# Designing a minibinder against a bacterial CBS domain protein

The target was a bacterial CBS domain-containing protein. Its binding site was a largely helical surface, with hydrophobic side chains among charged residues and short loops.

Target sequence: MLVSKIVENKGKSVVTVTEYTSVYHTVKRLDETKTGAALVVNENNQLVGIISERDVLYKCYKMGKALDGTNLVKDLMTPADELIVGKMDDDDAYLMKAMLDKHIRHIPILDGDEIVSIIAVEDVIRAVLESSESEAKLLREYIKNPFGVHAYK

Starting binder, 71 residues: SFEEENEELEAQFEEALDEGDWDKAFELFQYVVSAVKEFRRKRGGDGDSEEEEEEAKAFLVRMAYLILRSL

Predicted complex (target, then binder):
């Protein structure tokens, strides 16, 4: 499946924040939108990094940083020079390999210089399964109760 | 048998993920993806190809779970 089709199926909604947005407001925004990561942009809307809920939790714990509005996105983000970026003409196999090779869960998608989307590993898996609602539901249930699925063959 | 083949393939996939052999993990994942597509193309034959497709999909869901845990 082309990345352009994955983006079409997912929708073009992407959460963006700036380097100077507080980590507190970023986490609040991710929770409200039910998304796992935000793209970090500069004043010119250029991609400068990514910040995920998992990275915030881990880095706040390790660095002793609080979610009280004093920590900024730039303090915890993964900078753009450490990112893999996808294109609309890439495919699901390329994204899956990149996620495995780099041990990453999210890939920003650009069309030329424009930020179009962020694709999570779950989106790629759904594309590979050629998403029926029953297949997506089975995957969600397996993740929630893996022993239950194996136990009841 | 059929269940033995899936268990062996799953064990190889888990080992590849645990060892960081991402090329092997990707190869095995794409092998199962290709099997699902092959069985789906044969859909409209007999019940054997439909059953094989559903079993290959169930296995692909297990591999997807292992990837999600690895990442």

Binder helix 2 lay against target Met96, Leu100 and Val128, while helix 3 ran along target Ile125 and Leu129 toward His103. All structures and outcomes described here are unverified computational predictions. Each round mutated the working design, the best so far, which was replaced only when a variant surpassed it.

## Round 1: W22K and S70H

In a word, the predicted effect of W22K with S70H was neutral. Lys22, in helix 2, kept tryptophan's contacts with target Leu100 and Asp101 and added a hydrogen bond to the Asp101 backbone. His70, in helix 3, retained a backbone hydrogen bond to target His103. Neither mutation was kept.

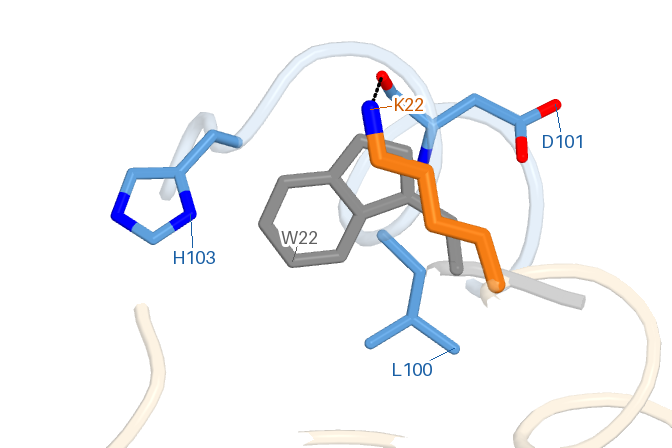
W22K beside target Leu100, Asp101 and His103, with the old side chain gray, the new one orange and target residues blue. The close-ups each come from a single predicted structure, whose polar contacts are dashed; the description keeps to bonds found in a majority of the models.

## Round 2: A64E and L68Y

The computed verdict on A64E with L68Y was that binding worsened. In helix 3, Ala64 had touched target Ile125, and Leu68 had met target Val121, Glu122 and Ile125. The variant could not be placed reliably; a charge and a bulky ring may have suited this mostly nonpolar patch poorly.

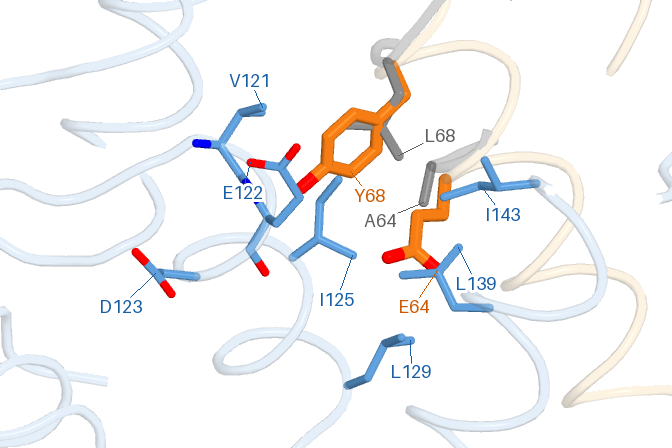
L68Y and A64E, overlaid on the earlier pose, near target Val121, Glu122 and Ile125.

## Round 3: W22S and K57M

The variant W22S/K57M showed a large gain in predicted affinity. Ser22 stayed against target Leu100 and hydrogen-bonded to Asp101. In helix 3, Met57 kept lysine's contact with target Glu135 and also reached Leu129 as the binder shifted. A hydroxyl beside a carboxylate and a nonpolar chain beside leucine could each have helped. The pair entered the working design.

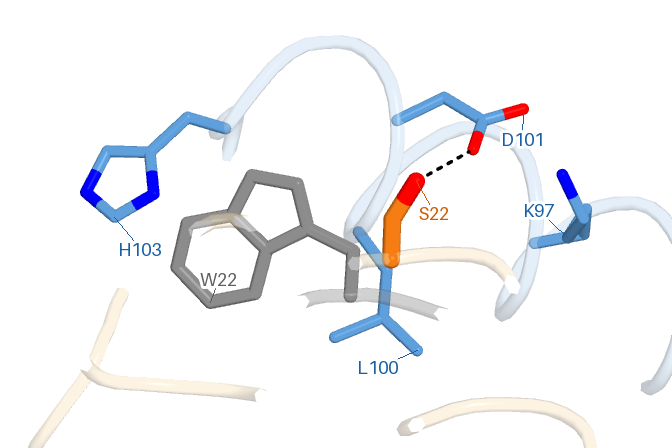
W22S beside target Lys97, Leu100 and Asp101.

## Round 4: A64M and L71P

A64M with L71P was, in short, predicted to be far worse. The binder's terminal Leu71 had nestled against target Met99, His103 and Val121, whereas proline only grazed the surface. Met64 reached target Glu122, but binder Leu68 lost its packing and Ser70 its hydrogen bond. Rigid proline or larger methionine may have unseated this end.

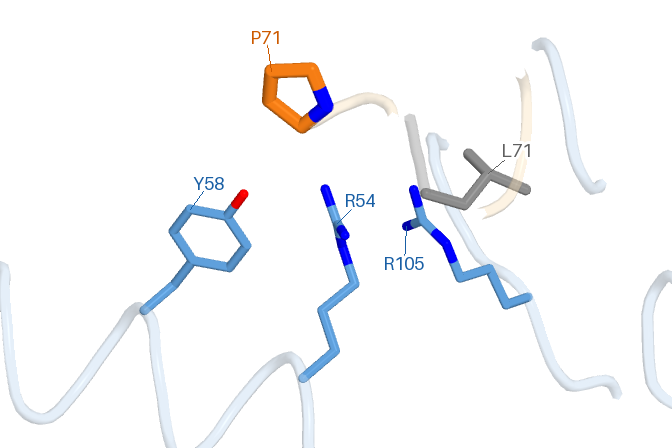
L71P near target Arg54, Tyr58 and Arg105, with the old binder overlaid on the new pose.

## Round 5: F26L, R40D, E53D and V61L

The modelled verdict on F26L, R40D, E53D and V61L was much weaker binding. In helix 2, Leu26 lost phenylalanine's contacts with target Ala93 and Leu100, and Asp40 traded a salt bridge to target Glu135 for one to Arg140. In helix 3, Asp53 had no steady partner, and position 61 moved from target Leu139 to Leu129. Losing the broad aromatic ring was one plausible cost.

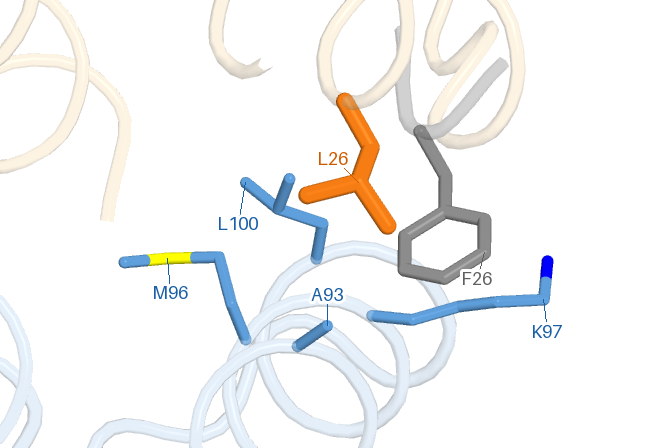
F26L among target Ala93, Met96, Lys97 and Leu100.

## Round 6: L60R and L68G

The variant L60R/L68G suffered a large loss in predicted affinity. Arg60, in helix 3, still touched target Leu129 and gained a salt bridge to Glu135. Gly68 kept its backbone bond to target Arg105 but had no side chain to cover Glu122 and Ile125. Glycine also tends to destabilize helices, which may have contributed.

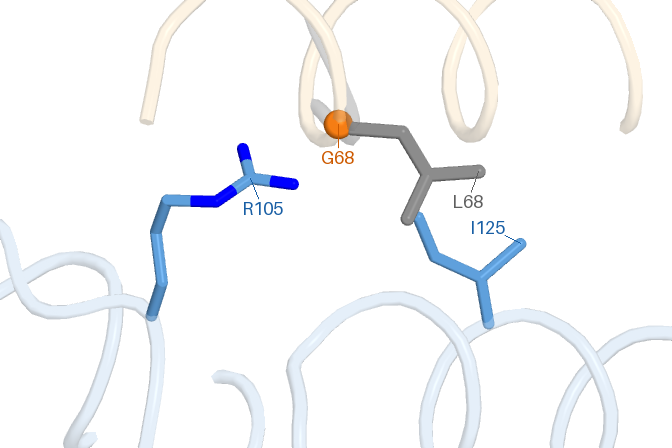
L68G near target Arg105 and Ile125, with the old binder overlaid on the new pose.

## Round 7: M57L and L71Q

Put briefly, the prediction for M57L with L71Q was far worse. Leu57 held target Leu129 but lost Glu135. Gln71 left target Met99 and Val121 and hydrogen-bonded to the Ile104 backbone, perhaps a poor exchange for hydrophobic burial.

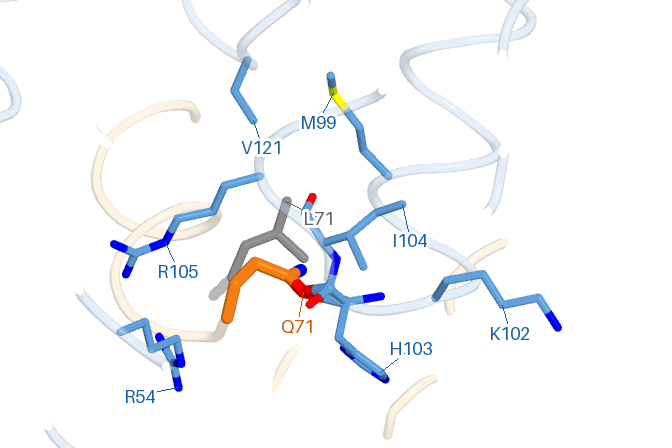
L71Q among target Met99, Ile104 and Val121.

## Round 8: S22N, F29L, V61Y and I67A

With S22N, F29L, V61Y and I67A, computed binding worsened sharply. No dependable pose emerged. Phe29 in helix 2 and Ile67 in helix 3 had both touched target Met96, so shrinking them may have exposed it, while tyrosine added bulk where Val61 had met target Leu139.

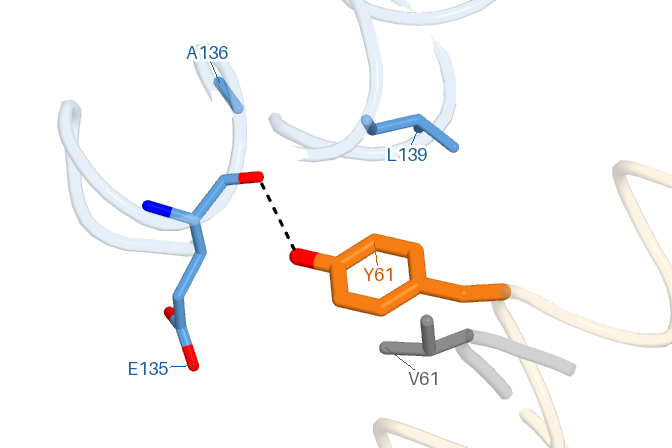
V61Y near target Glu135, Ala136 and Leu139.

## Round 9: D23V, F26L, S70Q and L71Y

The variant D23V/F26L/S70Q/L71Y showed a steep loss in expected affinity. Its placement was uncertain. Valine could not reproduce the salt bridge from Asp23, in helix 2, to target Lys97, and the well-packed binder residues Phe26 and Leu71 changed too, leaving several possible causes.

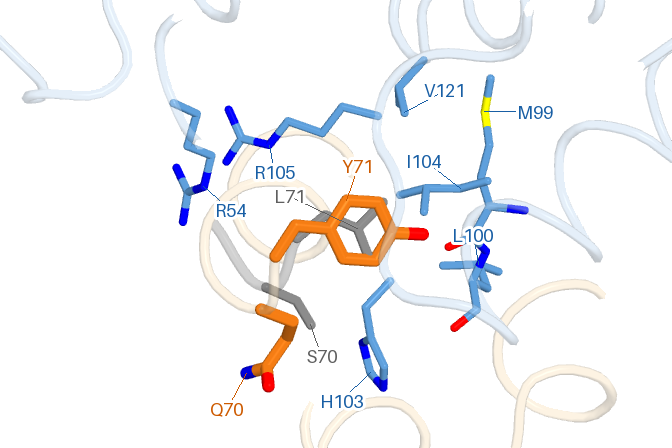
L71Y and S70Q near target Met99, His103 and Val121.

## Round 10: M57I and L71F

In a word, the prediction for M57I with L71F was worse. Ile57 lost contact with target Glu135. Phe71 spread onto target Leu100, Ile104 and Arg105 but left Val121, while binder Leu68 lost its packing and Ser70 its hydrogen bond. The ring may have gained its contacts at its neighbors' expense.

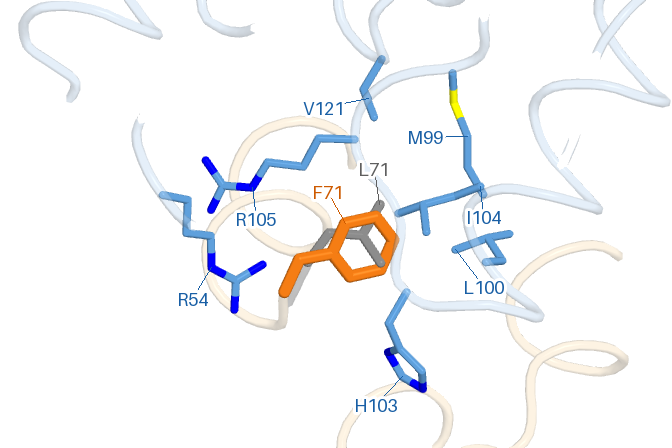
L71F among target Met99, Leu100, Ile104 and Arg105.

## Round 11: S22T, D23V, F29L and R40K

The computed verdict on S22T, D23V, F29L and R40K was greatly weakened binding. The original helix 2 residues had engaged target Asp101, Lys97, Met96 and Glu135, respectively. Removing the charge at 23 and the ring at 29 may have hurt, but no trustworthy pose was available to show it.

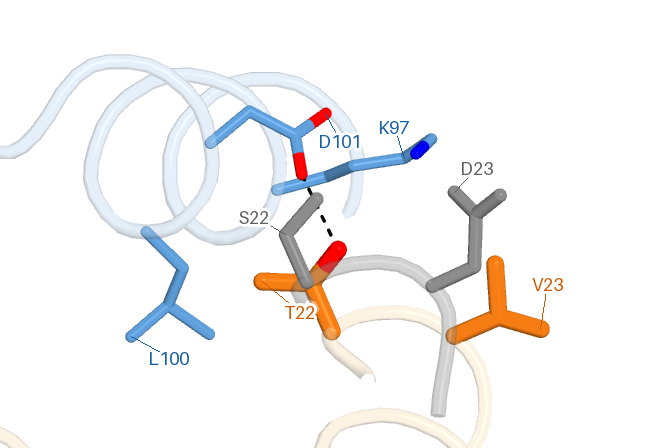
S22T and D23V beside target Lys97, Leu100 and Asp101.

## Round 12: V33A, F59M, L60F and S70D

The variant V33A/F59M/L60F/S70D showed essentially no change in predicted affinity. As the binder shifted, Ala33 in helix 2 settled against target Val128 and Leu129, and Phe60 reached target Ile125. Asp70 kept its backbone bond, and Met59 in helix 3 made no lasting contact. Binder Phe26 lost target Leu100, possibly offsetting the gains. The working design stood.

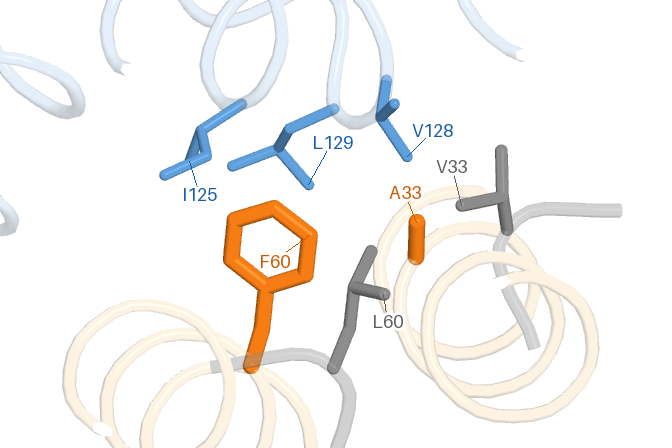
L60F and V33A beside target Ile125, Val128 and Leu129.

## Round 13: S22N and E54L

S22N with E54L was, in short, predicted to be far worse. Asn22 hydrogen-bonded to the backbone of target Leu100 instead of to Asp101, while position 54, in helix 3, had no steady target contact before or after. These small changes did not readily explain so large a loss.

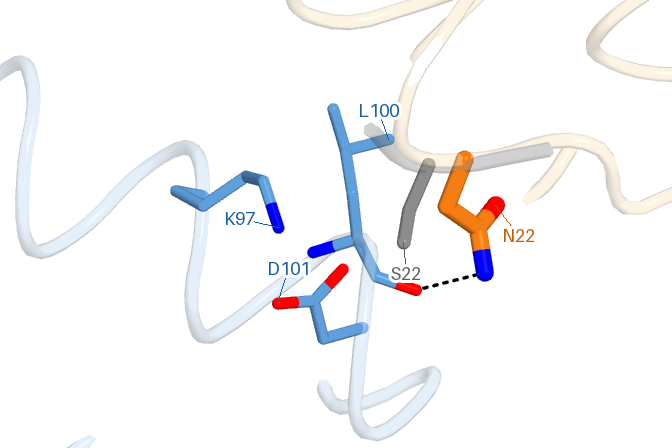
S22N beside target Lys97, Leu100 and Asp101.

## Round 14: Q30I, V36R, R40Y and L60W

With Q30I, V36R, R40Y and L60W, modelled binding worsened severely. The binder could not be positioned with confidence. In helix 2, Gln30 and Val36 had made little or no contact, but Arg40 had bonded to target Ser131 and Glu135. Losing that charge, or crowding target Leu129 with tryptophan, might have been responsible.

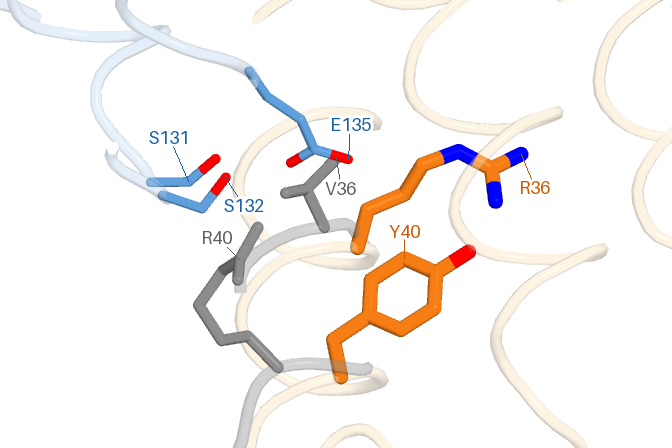
R40Y and V36R, overlaid on the earlier pose, near target Ser131, Ser132 and Glu135.

## Round 15: A64I and L71K

The variant A64I/L71K showed a large loss in computed affinity. Its pose was unresolved. Lysine brought a charge where Leu71 had met nonpolar target Met99 and Val121, and branched isoleucine may have fitted poorly against target Ile125.

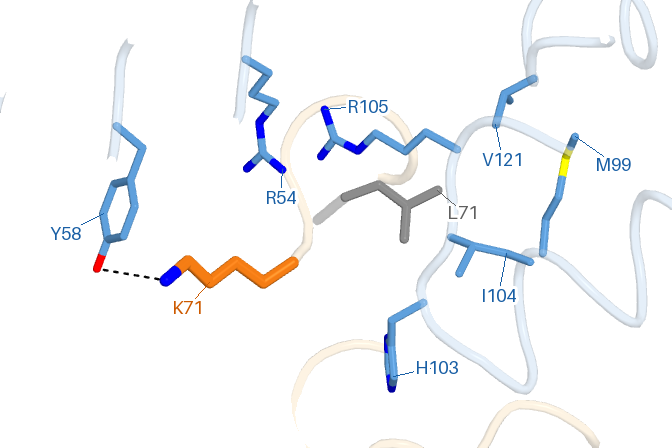
L71K near target Arg54, Met99, Arg105 and Val121.

## Round 16: S22A and V61N

Put briefly, the prediction for S22A with V61N was far worse. Ala22 still touched target Asp101 but lacked the hydroxyl to bond with it, and polar Asn61 gave up valine's contact with target Leu139. Either loss could have mattered.

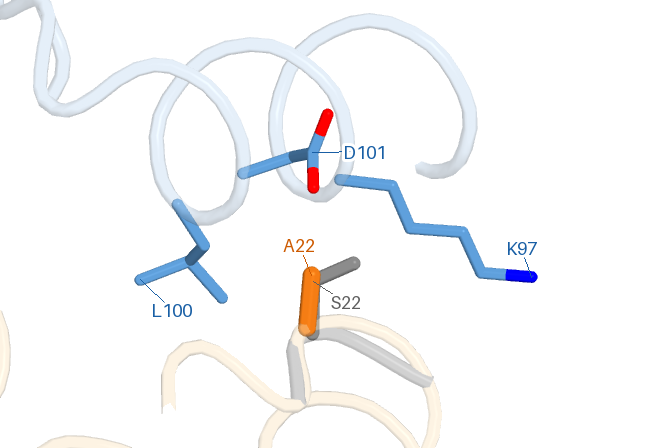
S22A near target Lys97, Leu100 and Asp101, with the old binder overlaid on the new pose.

## Round 17: K24R, F29W, Q30M and F59M

The computed verdict on K24R, F29W, Q30M and F59M was that binding improved. Trp29 presented a larger ring to target Met96 and Val128, and Met30 rested on target Ala93, which glutamine had only brushed. Arg24, in helix 2, and Met59 had no steady target partners, while binder Arg40 gained bonds to target Leu129 and Glu130. Fuller hydrophobic coverage was a plausible cause, though no mutation was tested alone. All four entered the working design.

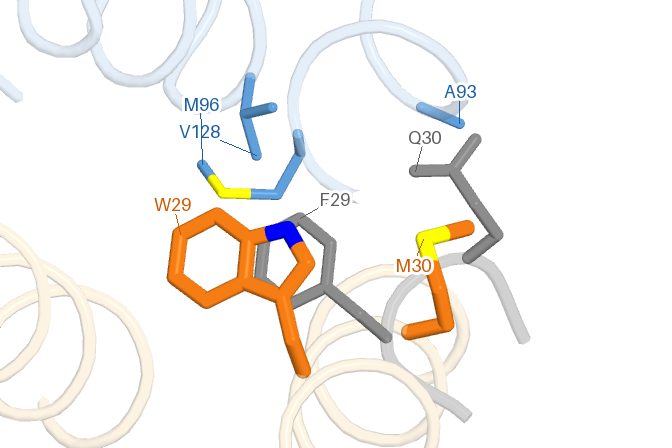
F29W and Q30M beside target Ala93, Met96 and Val128.

## Round 18: L17S and L71Q

The variant L17S/L71Q showed a large loss in predicted affinity. No reliable pose was found. Leu17, in helix 1, had only skimmed target Leu100, so serine may instead have disturbed the binder's fold. Glutamine again replaced the leucine that had met target Met99 and Val121.

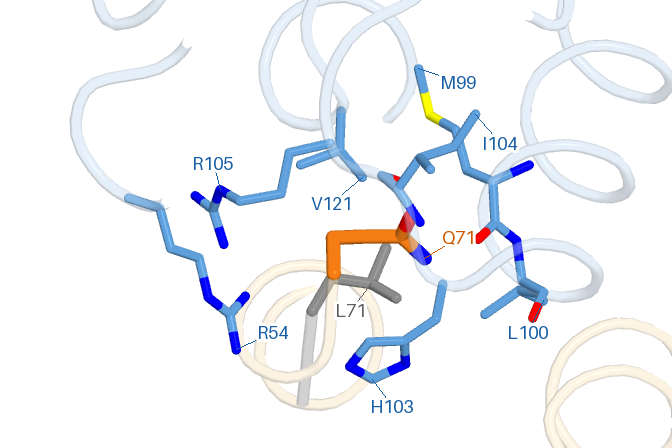
L71Q, overlaid on the earlier pose, near target Met99, His103 and Val121.

## The resulting design

The best design came from round 17 and carried W22S, K24R, F29W, Q30M, K57M and F59M. It was predicted to bind far better than the start, with a confidently modelled interface.

Final sequence: SFEEENEELEAQFEEALDEGDSDRAFELWMYVVSAVKEFRRKRGGDGDSEEEEEEAMAMLVRMAYLILRSL

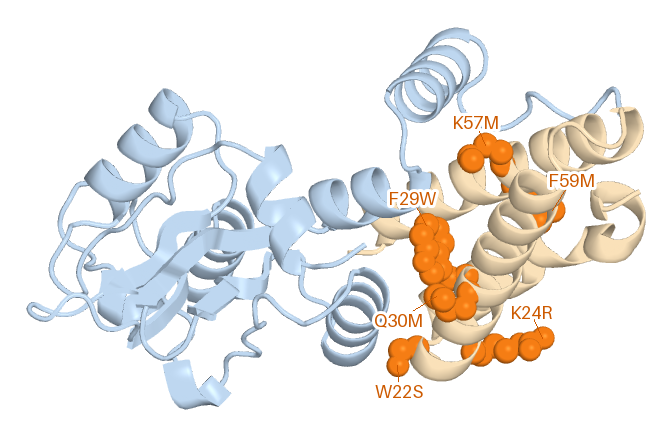
The final complex, with the target pale blue, the binder pale orange and side chains differing from the start as orange spheres.

## What this target wants from a binder

Because mutations always came in groups, preferences at single positions remained inferences. On binder helix 2, the predictions favored aromatic residues at 26 and 29 and methionine at 30, covering target Ala93, Met96, Leu100 and Val128. Polar partners flanked them: Ser22 for target Asp101, Asp23 for target Lys97 and Arg40 for target Glu130.

On helix 3, they favored nonpolar Met57 and Leu60 against target Leu129, Val61 against target Leu138, and small Ala64 with Leu68 against target Ile125. The terminal Leu71 suited target Met99, His103 and Val121, and every variant replacing it fared worse. Position 70, which bonded through its backbone, tolerated histidine and aspartate.

The predictions argued against shrinking the aromatic residues, enlarging Ala64, removing the salt-bridging charges, or trading hydrophobic packing for a new polar bond.